# Designing a nanobody against an Arthrobacter helix-turn-helix transcriptional regulator

Target sequence, possibly one domain of the regulator: MKEGLMVGTMMAPRDVAELYGVTSQELAQWRRANFGPPYFTLGRNTVRYDSGDIEDWFNDPANGYLHDYPVGR

Starting nanobody: EVQLVESGGGLVQPGGSLRLSCAASGFTLSDYSMSWVRQAPGKGLEWIGRIRPKGRASYNPSLESLVTISRDNSKNTLYLQMNSLRAEDTATYYCAREDPAPPNVSIDSFAYWGQGTTVTVSS

Backbone model:
């Protein structure tokens, strides 16, 4: 668990991957499939994830099997 | 009916500060994620940031040090505080309600927008 990511921030895919035990490639595959946590595209091609959306998505029991981190914080 | 009305725009000197308001009616503001977006003259829409129903605010990294989003649920009103304003911050500022959506959160797909309030930063 990483305390610094509980403040509302816009996370790069790498930050999400590190915190939740997934890969950036998995996140990209999910985005292409219109699946996964909500994301924003900023500027031309910059993908960012709202840390609150990420927390809610990964802690949802329906999505727990997609990562190695415990449900919760 | 859902309405969003921005206010608080005007002329401000470089280095100044300004607080914009977005009065919401027809829905409870805290039930939705709400965004601020701006459009400089002759440019496209630039997403500024959002506040989630639970109250956590998140920002476009390029603007994070300059802006603060807050709300007053008793007045059903969203705020944008802007500091250290520069000429490039001259724009029309809009608030928008985010609908529940598929993973790609696109500002082109926000369902409800205000008509905007204009901020001009000039000496």
């Amino acid at each position: 668990m990483k305390e610094g990511l509980m403040v509302g921030t816009m996370m790069a895919p790498r930050d999400v991957a590190e915190l939740y035990g997934v890969t950036s490639q998995e996140l990209a595959q999910w985005r292409r499939a219109n699946f996964g946590p909500p994301y924003f595209t900023l500027g031309r091609n910059t993908v960012r994830y709202d840390s609150g959306d990420i927390e809610d998505w990964f802690n949802d029991p329906a999505n727990g099997y997609l990562h190695d981190y415990p449900v919760g914080r | 009916e859902v309405q969003l009305v921005e206010s608080g725009g005007g002329l401000v000197q470089p280095g100044g500060s300004l607080r914009l308001s977005c009065a919401a009616s027809g829905f409870t503001l805290s039930d939705y994620s709400m965004s601020w977006v701006r459009q400089a003259p002759g440019k496209g829409l630039e997403w500024i940031g959002r506040i989630r129903p639970k109250g956590r605010a998140s920002y476009n990294p390029s603007l994070e040090s300059l802006v603060t989003i807050s709300r007053d649920n008793s007045k059903n009103t969203l705020y944008l505080q802007m500091n250290s304003l520069r000429a490039e911050d001259t724009a029309t500022y809009y608030c928008a309600r985010e609908d529940p959506a598929p993973p790609n959160v696109s500002i082109d797909s926000f369902a409800y927008w205000g008509q905007g309030t204009t901020v001009t930063v000039s000496s």

Residues are numbered sequentially along each chain. The binder's CDR2 loop faces an acidic target patch of Asp50, Asp53, Glu55 and Asp56. Its CDR3 loop pairs backbones with target Tyr39, while its framework residue Trp47 rests against target Met10, Phe40 and Leu42.

All structures and binding effects here are computed, not measured. Each mutant is compared with the parent, the best design so far, and its changes carry forward only if it becomes the new parent.

Mutant 1. Problem: Binder Arg52 touches target Gly52 and forms salt bridges with target Asp53 and Asp56, while binder Ala57 grazes target Gly8. What do R52Q and A57D do in CDR2? Solution: The modelled interface deteriorates sharply, and no reliable pose emerges. Removing a positive charge and adding a negative one probably suits the acidic patch poorly.

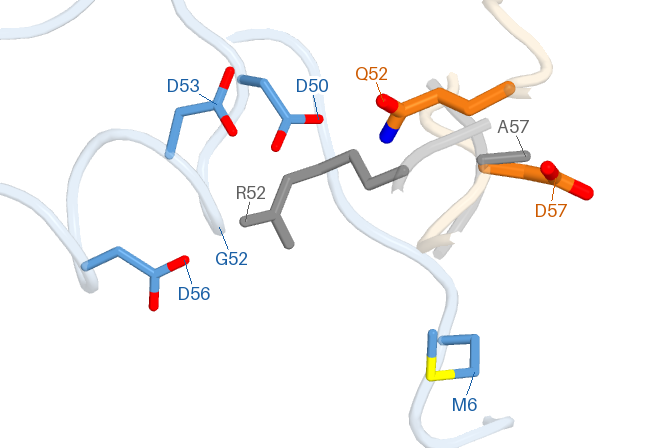
R52Q and A57D near target Met6, Asp53 and Asp56, with old side chains gray, new ones orange and target residues blue. Dashes in these pictures mark polar contacts in a single prediction; the discussion ignores those that don't recur across predictions.

Mutant 2. Problem: What if R52Y and A57Y put aromatic rings at those same binder positions? Solution: This mutant is predicted to bind far worse and has no convincing placement. Lost salt bridges, added bulk or both could be responsible.

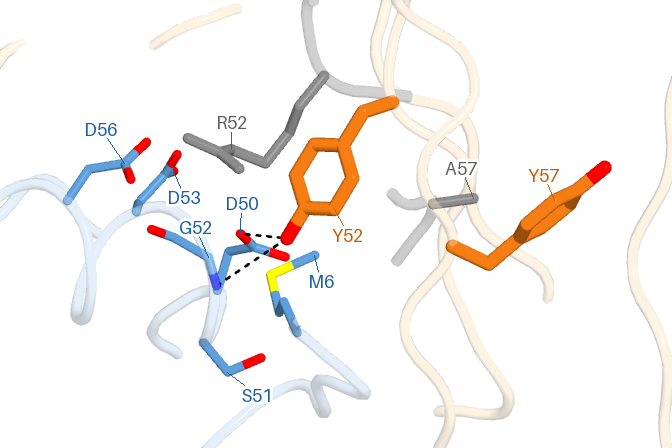
R52Y and A57Y beside target Met6, Gly52, Asp53 and Asp56.

Mutant 3. Problem: R52N alone replaces the arginine facing target Asp53 and Asp56 with a short, neutral amide. How does it fare? Solution: By the model, it is much less likely to bind, and its pose is uncertain. Asparagine presumably lacks the reach and charge to engage both aspartates.

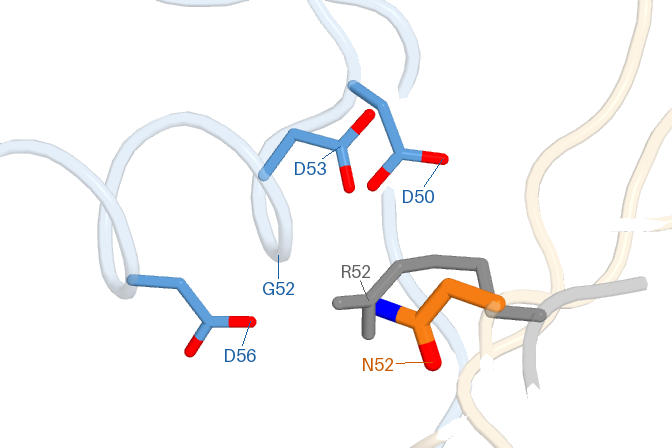
R52N with target Gly52, Asp53 and Asp56.

Mutant 4. Problem: What happens when R52P exchanges that same arginine for proline? Solution: The change is predicted to impair binding severely, leaving no dependable pose. Proline cannot form salt bridges and may also distort the loop.

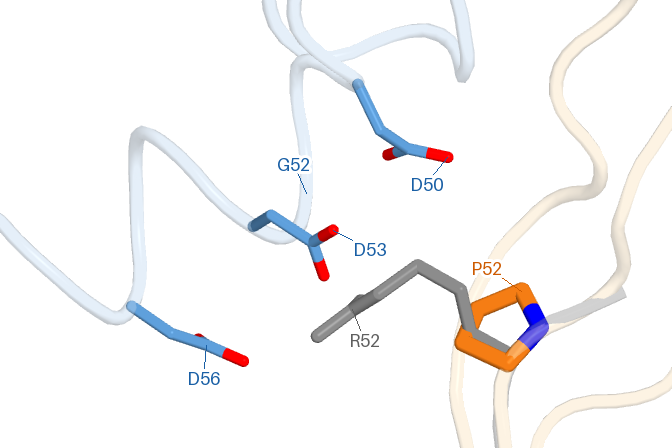
R52P, laid onto the parent's pose, near target Asp53 and Asp56.

Mutant 5. Problem: In CDR3, binder Pro103 lies against target Asn34, Phe35 and Tyr39, sharing a backbone hydrogen bond with the last. What does P103R do? Solution: Predicted binding is about the same, so the parent stays. Arginine keeps those contacts and adds hydrogen bonds to the backbone of target Asn34 and Gly36. The cost of ordering a flexible side chain may offset them.

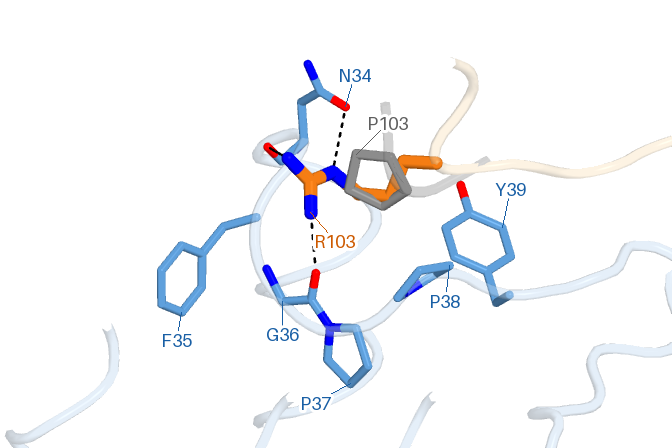
P103R among target Asn34, Phe35, Gly36 and Tyr39.

Mutant 6. Problem: Binder Val105, also in CDR3, touches target Tyr39 and Phe40 and pairs backbones with the former. How does V105I compare? Solution: The modelled interface improves, and this mutant becomes the parent. Isoleucine retains the contacts and also reaches target Pro38. Its extra carbon probably covers more nonpolar surface while preserving a branched shape suited to extended backbone.

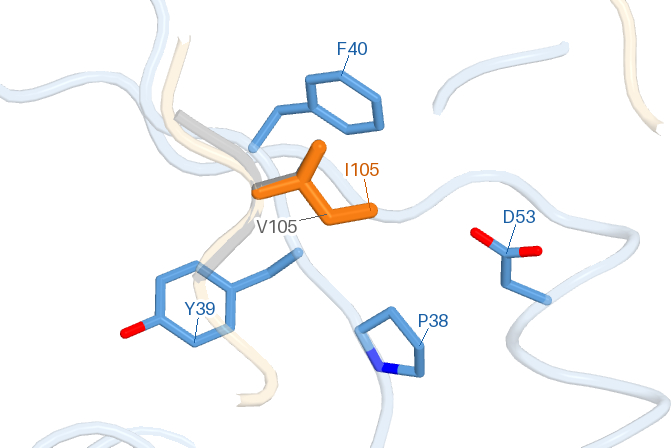
V105I beside target Pro38, Tyr39 and Phe40.

Mutant 7. Problem: In CDR2, binder Arg50 leans on target Phe40 and forms salt bridges with target Asp50 and Asp53. What follows from R50M? Solution: The mutant is predicted to bind worse. Methionine keeps only the Phe40 contact. Binder Arg56 takes over the two aspartates, but binder Arg52 and Lys54 both lose target Asp56, suggesting that Arg50 helps organize the wider charge network.

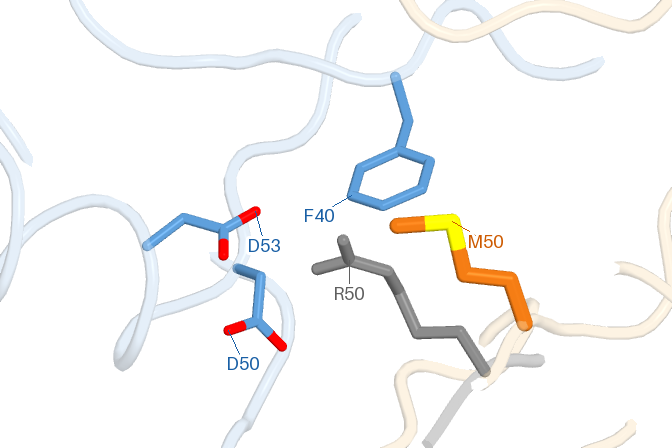
R50M with target Phe40, Asp50 and Asp53.

Mutant 8. Problem: R52K offers target Asp53 and Asp56 a different positive partner. What is the effect? Solution: The modelled interface deteriorates. Lysine makes both salt bridges but no longer touches target Gly52, and binder Lys54 loses target Asp56. New backbone bonds from binder Ala57 do not compensate. Arginine's broad, flat guanidinium group seems to matter as well as its charge.

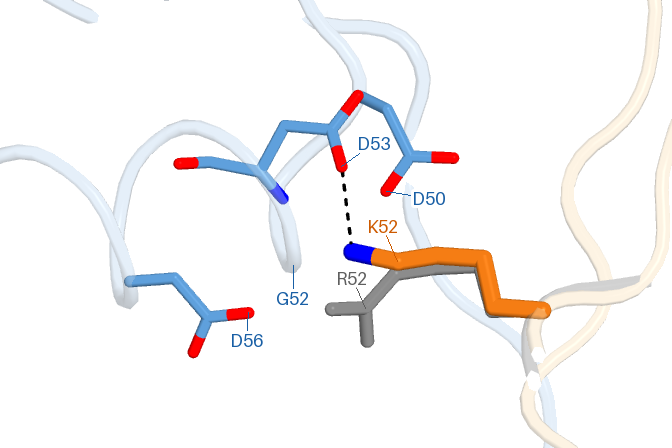
R52K near target Gly52, Asp53 and Asp56, with the parent laid onto the new pose.

Mutant 9. Problem: Binder Pro103 meets target Asn34, Phe35 and Tyr39, while binder Asn104 touches only that tyrosine. What do P103I and N104H do together? Solution: The pair is predicted to improve binding, giving a new parent. Isoleucine preserves proline's contacts, and histidine adds packing and a hydrogen bond with target Thr41. Binder Ile105 trades packing on target Pro38 and Tyr39 for a backbone bond to Thr41. Better pairing with the target strand is plausible, though neither change can be credited alone.

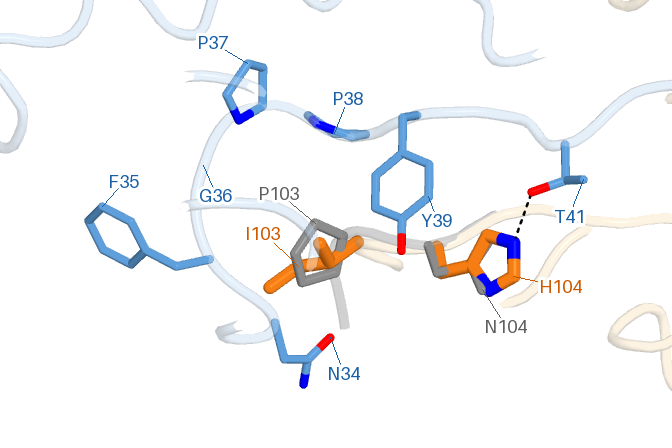
P103I and N104H along target Asn34, Phe35, Tyr39 and Thr41.

Mutant 10. Problem: Binder His104 now touches target Tyr39 and Thr41, hydrogen bonding to the latter. How does H104P fare? Solution: It is far less likely to bind, by the model. Proline touches both residues but lacks the hydrogen bond, and binder Ile103 loses its backbone bond to target Tyr39. The rigid ring probably bends CDR3 out of alignment.

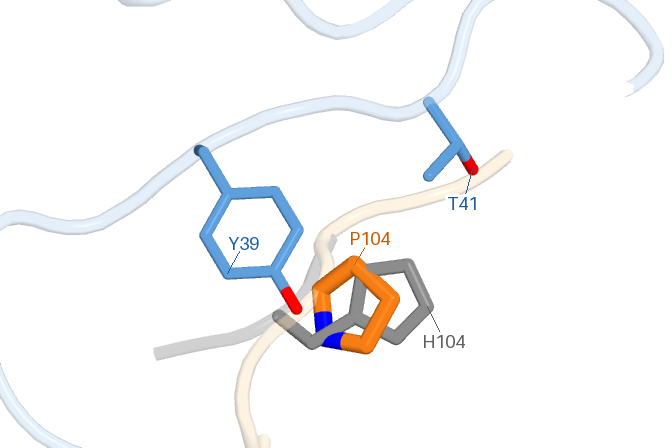
H104P against target Tyr39 and Thr41.

Mutant 11. Problem: Binder Arg50 bridges target Asp50 and Asp53, and the backbone of binder Tyr59 hydrogen bonds to target Thr9. What comes of R50Y with Y59H? Solution: These CDR2 changes are predicted to impair binding. The pose shifts, with the new tyrosine touching only target Phe40 and histidine just brushing target Met10. Both salt bridges to target Asp56 vanish, as with R50M, so losing arginine probably contributes.

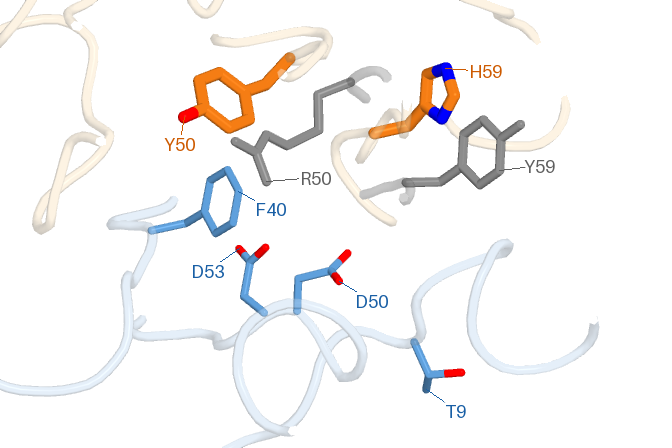
R50Y and Y59H with target Thr9, Phe40, Asp50 and Asp53.

Mutant 12. Problem: In CDR2, binder Ser58 touches target Thr9 and Met10 and hydrogen bonds to target Asp50. Binder Ile105 lies along target Tyr39, Phe40 and Thr41. What do S58H and I105L do? Solution: The modelled interface deteriorates greatly, with no trustworthy pose. Histidine may crowd serine's site, or leucine may fit the strand poorly; the effects cannot be separated.

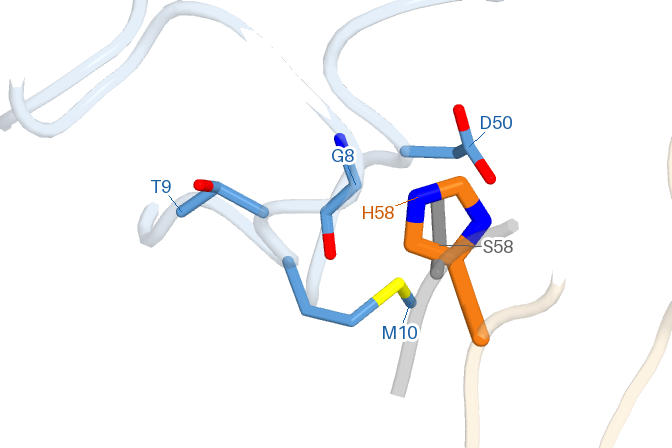
S58H near target Gly8, Thr9, Met10 and Asp50.

Mutant 13. Problem: Binder Tyr59 hydrogen bonds to target Thr9 through its backbone. What does Y59R do? Solution: The modelled interface is about as good as before, and the parent is retained. Arginine only skims target Val7 and Met10. Contacts with target Thr9 are lost, perhaps balanced by a backbone bond between binder Ala57 and target Gly8.

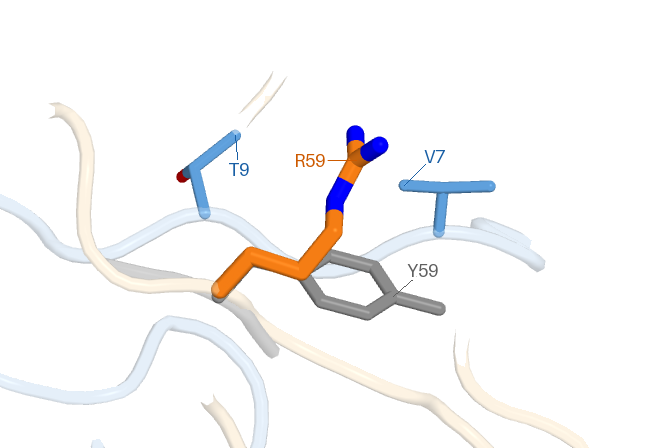
Y59R beside target Val7 and Thr9.

Mutant 14. Problem: Y59D alters the same neighbor of target Thr9, while H104N restores asparagine beside target Tyr39 and Thr41. What results? Solution: The mutant is predicted to bind worse. Aspartate scarcely reaches target Met10, and several contacts with target Thr9 disappear. Asparagine still hydrogen bonds to Thr41 but no longer packs against it. Either loss could matter, as could the added negative charge.

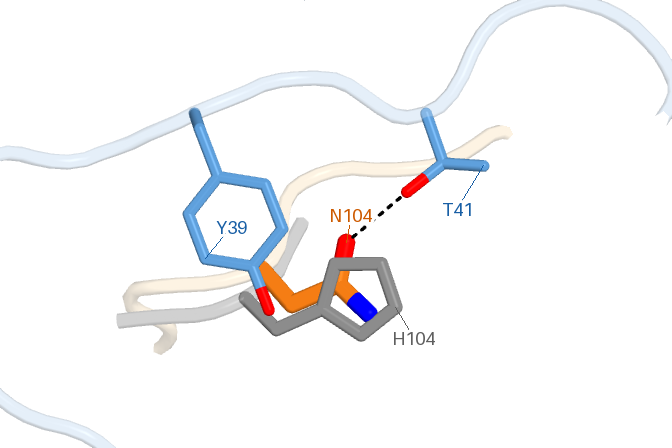
H104N with target Tyr39 and Thr41.

Mutant 15. Problem: Binder Arg50 engages target Phe40, Asp50 and Asp53, while binder Pro102 in CDR3 grazes target Pro38. How do R50K and P102I fare? Solution: By the model, binding becomes much less likely, and no clear pose remains. Lysine may not reproduce arginine's geometry, or CDR3 may need proline's stiffness.

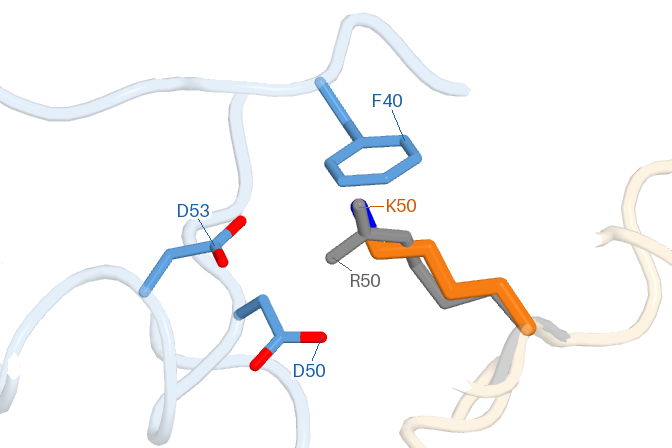
R50K, laid onto the parent's pose, near target Phe40, Asp50 and Asp53.

Mutant 16. Problem: Binder Arg50 and Ser58 both make polar contacts with target Asp50. What is the effect of R50L with S58F? Solution: The pair is predicted to impair binding heavily, and the binder cannot be placed reliably. Two nonpolar side chains would probably leave that aspartate without partners, and phenylalanine may also clash.

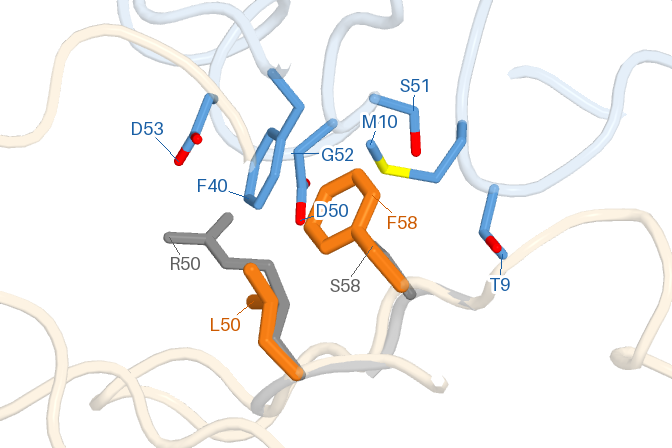
R50L and S58F, laid onto the parent's pose, near target Met10, Phe40, Asp50 and Asp53.

Mutant 17. Problem: In CDR2, binder Arg56 contacts target Gly52, hydrogen bonds to target Ser51 and forms a salt bridge with target Glu55. What does R56Q do? Solution: This mutant is predicted to bind better and becomes the parent. Glutamine gives up those contacts and rests on target Met6, while binder Ala57 and Ser58 gain a backbone bond and packing, respectively, with target Gly8. The shorter, neutral side chain may let CDR2 settle against this target loop.

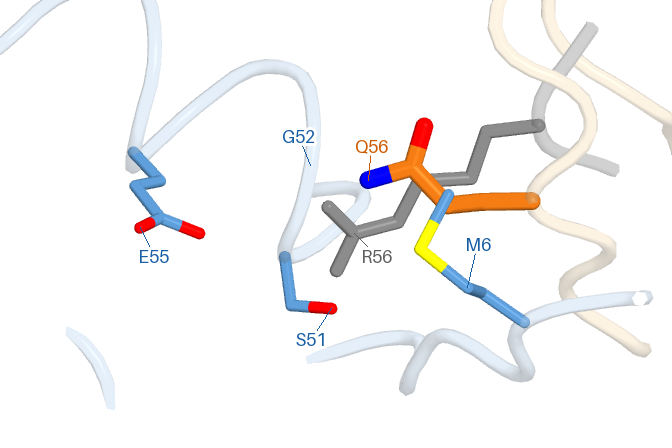
R56Q among target Met6, Ser51, Gly52 and Glu55.

Mutant 18. Problem: Binder Gln56 touches target Met6, and binder Ser58 meets target Gly8, Met10 and Asp50. What follows from Q56L and S58W? Solution: The modelled interface deteriorates drastically, leaving the pose unresolved. Tryptophan is probably too large for serine's place, although leucine may contribute.

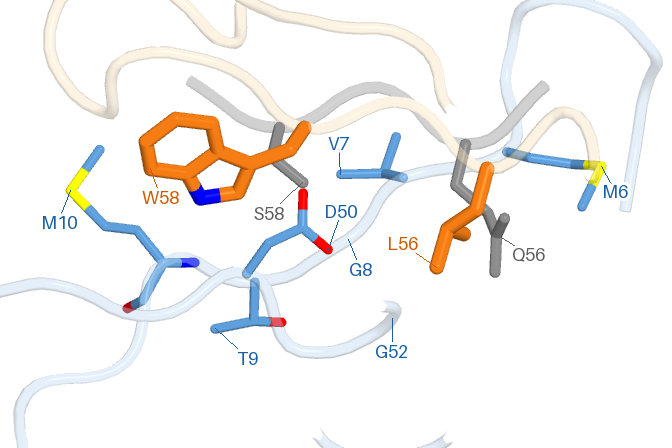
Q56L and S58W near target Met6, Gly8, Met10 and Asp50.

Mutant 19. Problem: Binder Gly55 in CDR2 has only glancing contact with target Met6. What happens with G55R? Solution: The mutant is predicted to bind far worse. Arginine touches target Gly52 and forms salt bridges with target Glu55 and Asp56, while binder Lys54 loses its own bridge. These contacts do not explain so large a drop; the loop may need glycine's backbone freedom.

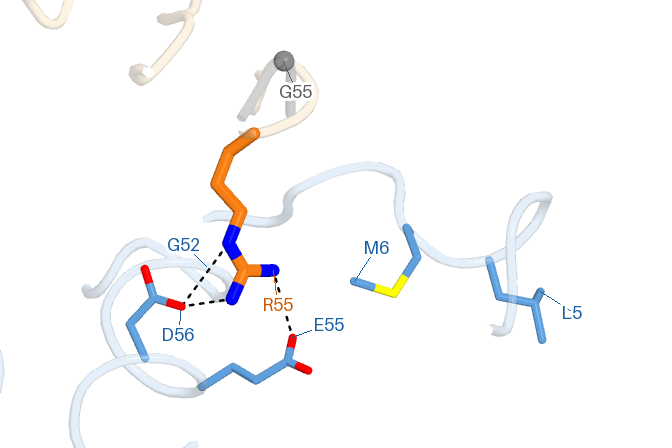
G55R beside target Met6, Gly52, Glu55 and Asp56.

The best design is mutant 17, which carries R56Q, P103I, N104H and V105I. It is predicted to bind far better than the start, with moderate confidence in the modelled interface.

Final sequence: EVQLVESGGGLVQPGGSLRLSCAASGFTLSDYSMSWVRQAPGKGLEWIGRIRPKGQASYNPSLESLVTISRDNSKNTLYLQMNSLRAEDTATYYCAREDPAPIHISIDSFAYWGQGTTVTVSS

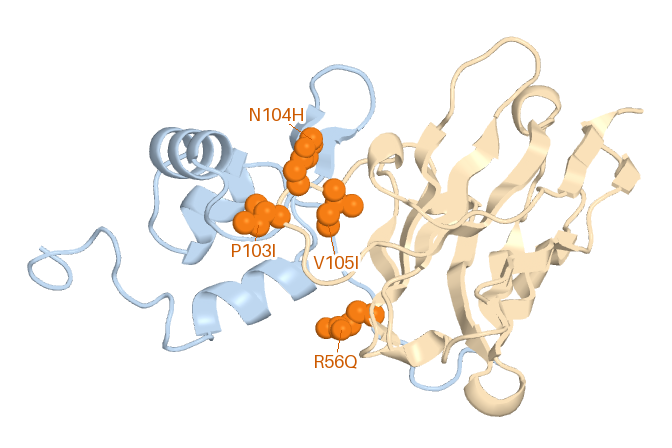
The final complex, with the target pale blue, the binder pale orange and side chains that differ from the start as orange spheres.

The predictions favor a binder with arginines at positions 50 and 52, supported by its Lys54, facing target Asp50, Asp53 and Asp56. Positive charge is not favored everywhere in CDR2, however: glycine at 55 and glutamine at 56 both outperform arginine. A small, polar serine appears to suit binder position 58, while binder Trp47, never varied, covers target Met10, Phe40 and Leu42.

In CDR3, the predictions favor backbone pairing with target Tyr39 and Thr41, using isoleucine at binder position 105 and the combination of isoleucine at 103 with histidine at 104. They argue against replacing either central arginine, even with lysine at 52, and against proline at 104. Bulky residues at 58 and acidic ones at 57 or 59 also look unfavorable, although these appear only alongside other changes.